Reshaping a minibinder against bacterial arsenate reductase

The target, arsenate reductase: MYGIRNCDSVRKARKLLDESKVDYTFHDYKKDGADENALNEACERFGWESVLNKRGTTWRKLDDETKAGVSDQASAIALMMQETSLIKRPLITGGKQLMLGFDAALWGEIMEKGEL

The starting design, a 66-residue minibinder: SFYERLLRKVKRRGPTRRERDLILIIRQLQIILEDDNPGDREAARRIRRRARELERELEREYRRSQ

The binder met the target with its second and third helices and the loop between them. Helix 2 lay across a largely hydrophobic patch that included the target's Phe46, Leu98, Met99, Leu106 and Ile110. The loop faced the target's Lys54, Arg55 and Lys88, while helix 3 ran beside target residues Glu44 to Ser50.

All structures and binding outcomes here were predicted, with no experiment to support them. Each trial altered the current lead, initially the starting design, and was compared with it. Changes were carried forward only when they produced a new lead.

Trial 1 combined Asp40Glu/Ile47Ser, and predicted affinity decreased sharply. In the binder's loop, Asp40 had formed a salt bridge with the target's Lys54, which the longer glutamate merely lay against. In helix 3, Ile47 had packed against the target's Glu49 and Ser50, whereas serine offered a hydrogen bond to Ser50. That bond apparently could not repay the losses, though either change could have been responsible.

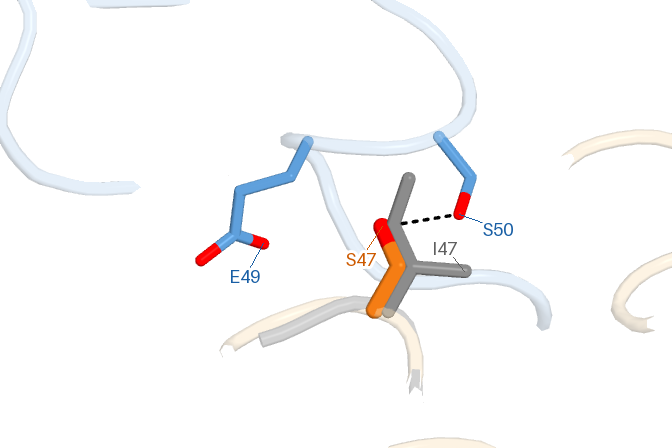
Ile47Ser beside the target's Glu49 and Ser50, with the old side chain in gray, the new one in orange and target residues in blue. Throughout, dashed lines are the polar contacts of just the one model drawn; only those that persist from model to model count as bonds in the text.

Trial 2, Leu29Asn/Ile47Arg, ranked far lower. The binder's Leu29, in helix 2, had rested on the target's Phe46, and both changes put polar groups where hydrocarbon had met the target. No reliable arrangement of the complex emerged, so the new contacts were unknown.

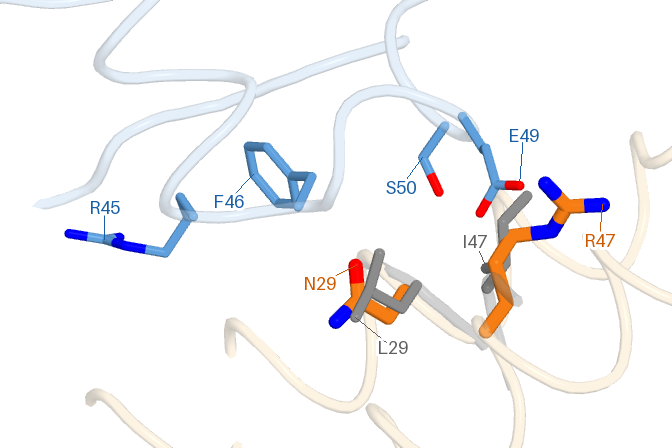
Ile47Arg and Leu29Asn with the target's Arg45, Phe46, Glu49 and Ser50.

In trial 3, Leu54Tyr increased predicted affinity and gave a new lead. The leucine in helix 3 had only grazed the target's Arg45, but tyrosine, longer and tipped with a hydroxyl, hydrogen-bonded to that residue's backbone. This bond plausibly helped, as may a new salt bridge between the binder's Arg20 and the target's Glu115.

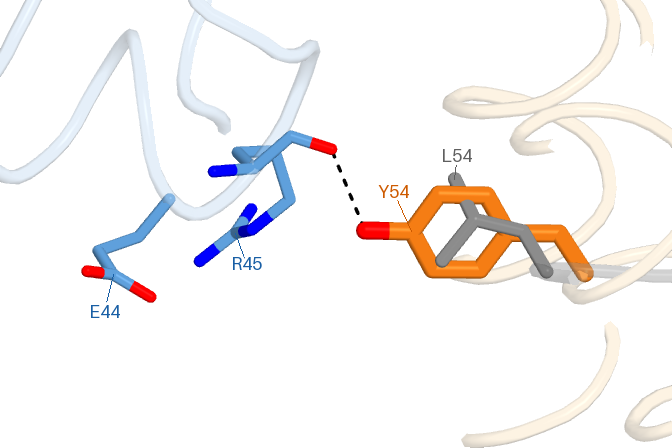
Leu54Tyr near the target's Glu44 and Arg45.

Trial 4 introduced Leu24Gly, which was predicted to bind worse. From helix 2, the leucine had nestled among the target's Gln97, Met99, Leu106 and Ile110. Glycine kept only a faint contact with Gln97, probably leaving this hydrophobic surface uncovered. It also tends to destabilize helices.

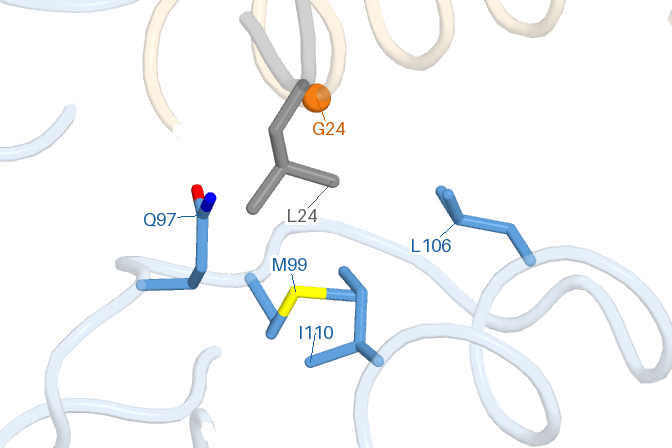
Leu24Gly with the target's Gln97, Met99, Leu106 and Ile110.

Leu24Phe, in trial 5, ranked lower too. The ring still met the target's Gln97, Leu106 and Ile110, but not Met99. Since both a smaller and a larger residue fared worse, leucine's shape seemed to matter along with its hydrophobicity.

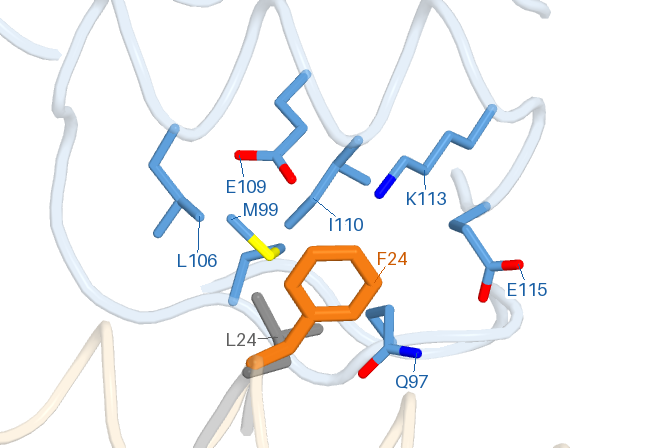
Leu24Phe among target residues including Gln97, Met99, Leu106 and Ile110.

With Arg27Val/Ile47Val in trial 6, predicted affinity fell steeply. The binder's Arg27, in helix 2, had laid its chain on the target's Leu106 and paired its charge with Glu109. Valine lacks both that reach and that charge, and at binder position 47 it trimmed a side chain touching the target's Glu49. The complex could not be modelled confidently, and the two effects could not be separated.

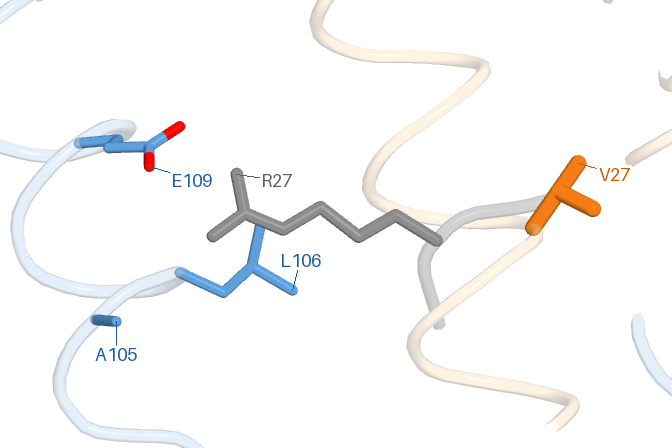
Arg27Val, overlaid on the earlier design's pose, with the target's Ala105, Leu106 and Glu109.

Trial 7 tested Ile47Tyr alone, and the design was predicted to bind much worse. Its placement on the target became uncertain. The space that isoleucine had occupied beside the target's Glu49 may have been too tight for an aromatic ring.

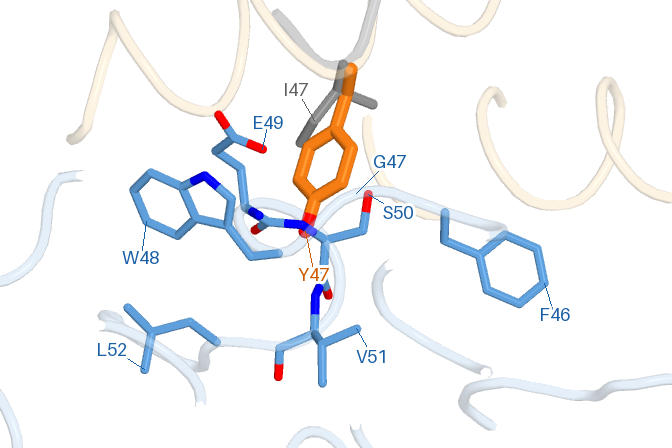
Ile47Tyr, overlaid on the earlier design's pose, with target residues Phe46 to Leu52.

Trial 8, Arg20Phe/Arg46Ala, ranked higher and became the current lead. At position 20 in helix 2, a salt bridge to the target's Glu115 gave way to a ring lying against Lys113 and Glu115, whose side chains have hydrocarbon stretches suited to such packing. The binder's Arg17 took over the bridge. In helix 3, Ala46 still touched the target's Glu49 but gave up arginine's salt bridge to it. Added packing may have outweighed that loss, although neither change was tested alone.

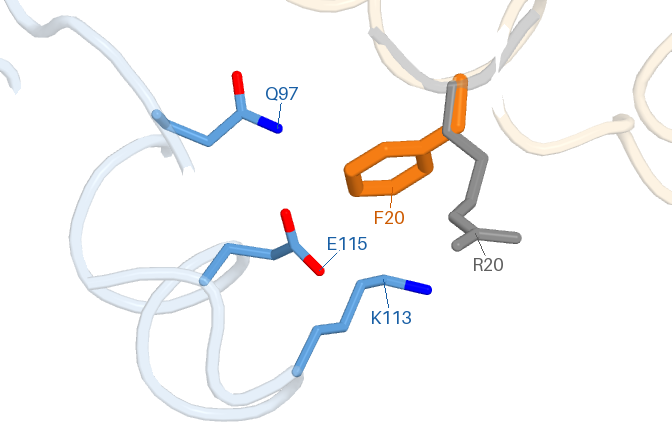
Arg20Phe with the target's Gln97, Lys113 and Glu115.

In trial 9, Gln28Trp brought a large decrease in predicted affinity. The glutamine, midway along helix 2, had packed against the target's Phe46 and Met99 while hydrogen-bonding to the backbone of Leu98 and Leu100. Tryptophan cannot reproduce an amide's pairing of donor and acceptor, and no dependable binding position was found.

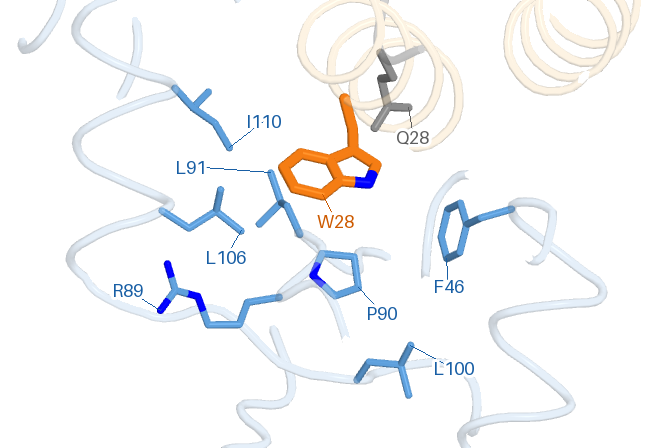
Gln28Trp among target residues including Phe46, Leu100, Leu106 and Ile110.

Asp36Thr, in trial 10, was predicted to bind better and was carried forward. In the binder's loop, aspartate had formed salt bridges with the target's Arg55 and Lys88, whereas threonine only brushed Arg55. Elsewhere, the binder's Tyr54 gained packing against the target's Arg45. The contacts do not readily explain the gain, though exposed salt bridges often contribute little because water competes for both charges.

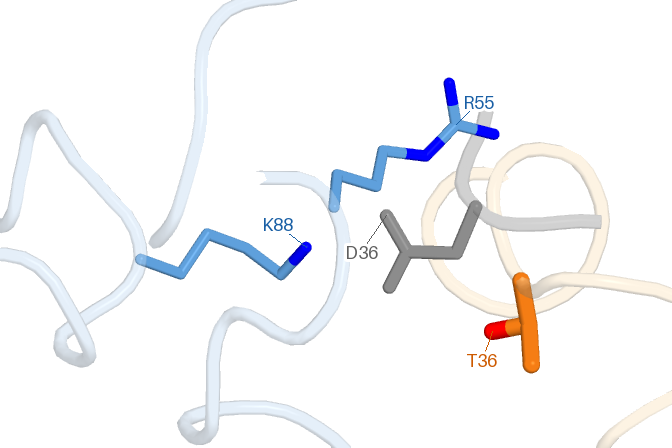
Asp36Thr beside the target's Arg55 and Lys88.

Trial 11 paired Asp40Gln/Tyr54Leu and ranked lower. Glutamine exchanged the salt bridge to the target's Lys54 for packing and a hydrogen bond to its backbone. Leucine surrendered tyrosine's hydrogen bond and packing at the target's Arg45. Because this reversed the gain of trial 3, it probably contributed, leaving the effect of Asp40Gln unresolved.

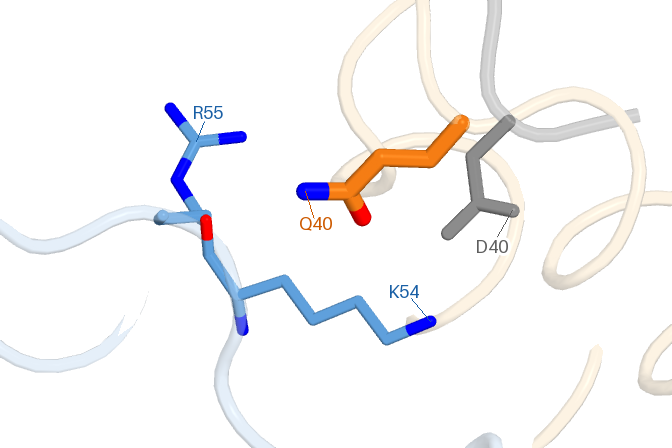
Asp40Gln near the target's Lys54 and Arg55.

Trial 12 made the change Gln28Ile, and the design ranked far lower, with no trustworthy model of the complex. Isoleucine is much smaller than tryptophan, so bulk alone was unlikely to explain both results. Neither residue could replace glutamine's hydrogen bonds to the backbone of the target's Leu98 and Leu100.

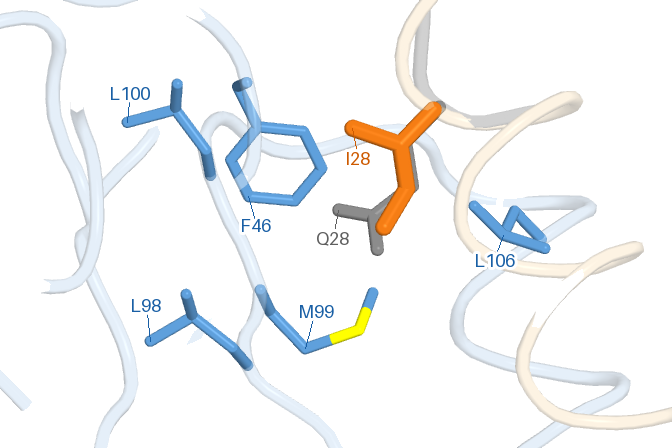
Gln28Ile, overlaid on the earlier design's pose, with the target's Phe46, Leu98, Met99, Leu100 and Leu106.

Phe20Glu/Arg27His decreased predicted affinity in trial 13. Glutamate abandoned the ring's packing on the target's Lys113 and Glu115 and brought a negative charge close to the latter. Histidine kept contact with the target's Leu106 but lost the salt bridge to Glu109. Both changes plausibly suited this acidic edge less well.

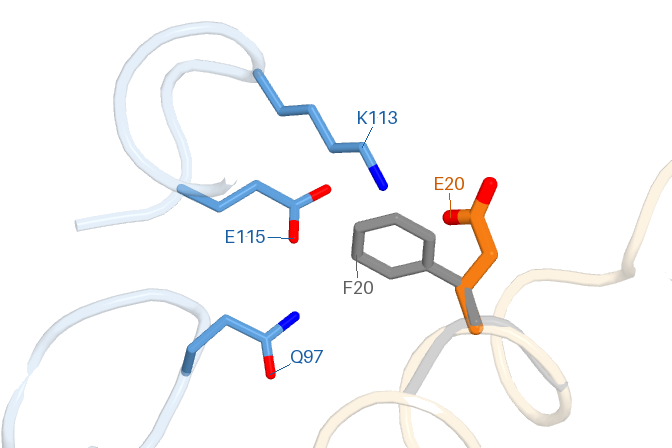
Phe20Glu with the target's Gln97, Lys113 and Glu115.

In trial 14, Ala43Lys/Tyr54Arg was predicted to bind far worse. Ala43, in helix 3, had made only glancing contact with the target's Glu49 and Lys54, while Tyr54 had engaged its Arg45. The new positive charges might have been repelled by the target's Lys54 and Arg45, but the modelled complex was too uncertain to tell.

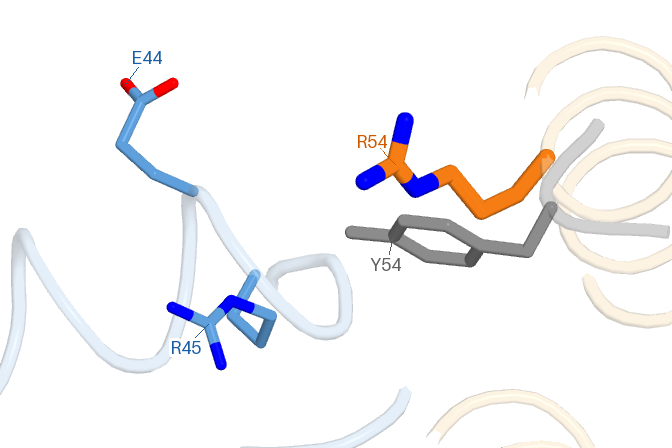
Tyr54Arg, overlaid on the earlier design's pose, with the target's Glu44 and Arg45.

Trial 15, Ile47Phe, lowered predicted affinity greatly. Phenylalanine packed against the target's Glu49 and Ser50 just as isoleucine had, so the contacts did not account for the drop. Taken with Ile47Tyr, it suggested that a flat ring fitted less well than a compact, branched chain.

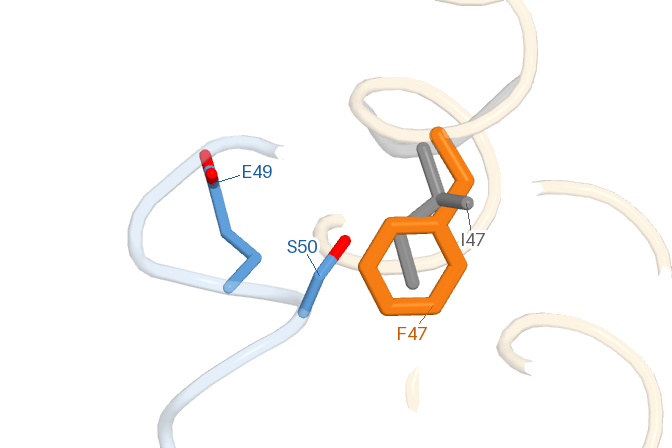
Ile47Phe against the target's Glu49 and Ser50.

Gln28Met/Arg50Gln, in trial 16, ranked much lower and yielded no convincing complex. Methionine approximates glutamine's length but lacks its amide. In helix 3, Arg50 had hydrogen-bonded to the backbone of the target's Glu44 and packed on Phe46 and Gly47, contacts a shorter glutamine might not reach. The result fitted the earlier changes to the binder's Gln28 without isolating a cause.

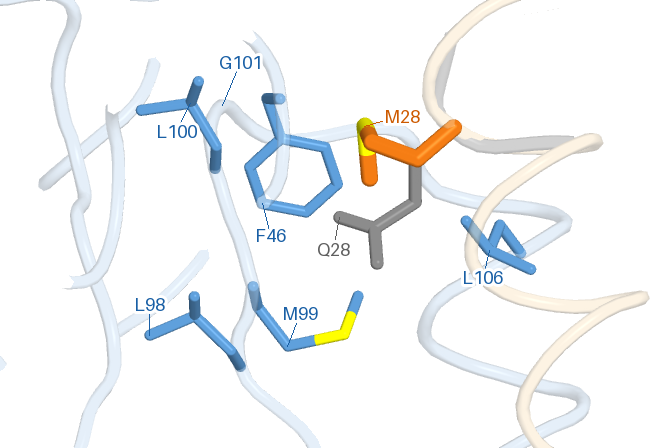
Gln28Met, overlaid on the earlier design's pose, with target residues including Phe46, Leu98, Met99 and Leu100.

Trial 17 introduced Arg50Lys, which left predicted affinity about the same, so the current lead was retained. Lysine preserved the hydrogen bond to the backbone of the target's Glu44 and the packing on Phe46, losing only Gly47. Either long, positively charged side chain apparently served here.

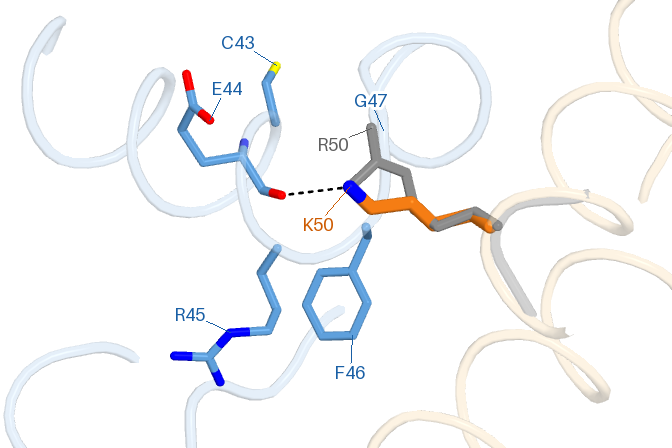
Arg50Lys beside target residues Cys43 to Gly47.

The best design overall came from trial 10 and carried Arg20Phe/Asp36Thr/Arg46Ala/Leu54Tyr. It ranked far higher than the starting design, and its interface was predicted with confidence.

Its sequence: SFYERLLRKVKRRGPTRREFDLILIIRQLQIILEDTNPGDREAARAIRRRAREYERELEREYRRSQ

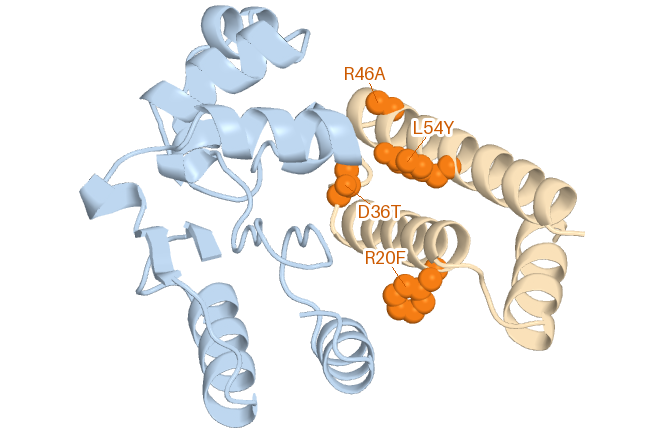
The whole final complex, with the target in pale blue, the binder in pale orange and side chains that differ from the start as orange spheres.

Against this target, the predictions favor a binder anchored by Gln28, whose amide bonds to the backbone of the target's Leu98 and Leu100, and by Ile47, a branched hydrocarbon against the target's Glu49 and Ser50. They prefer leucine at binder position 24, over the target's Leu106 and Ile110, and tyrosine at binder position 54, reaching the target's Arg45 backbone. Binder position 50 accepts arginine or lysine, and position 36 does better with threonine than aspartate. Evidence from paired changes alone more tentatively supports keeping the binder's Phe20 against the target's Lys113 and Glu115, Arg27 near its Glu109, Leu29 on its Phe46 and Asp40 near its Lys54.

The predictions argue against removing the binder's amide at position 28, placing aromatic rings at 24 or 47, or leaving 24 without a side chain. Less certainly, they discourage an acid at binder position 20 and added positive charge at 43 and 54. Overall, they favor closely fitted side chains and hydrogen bonds to the target's backbone over simply accumulating salt bridges.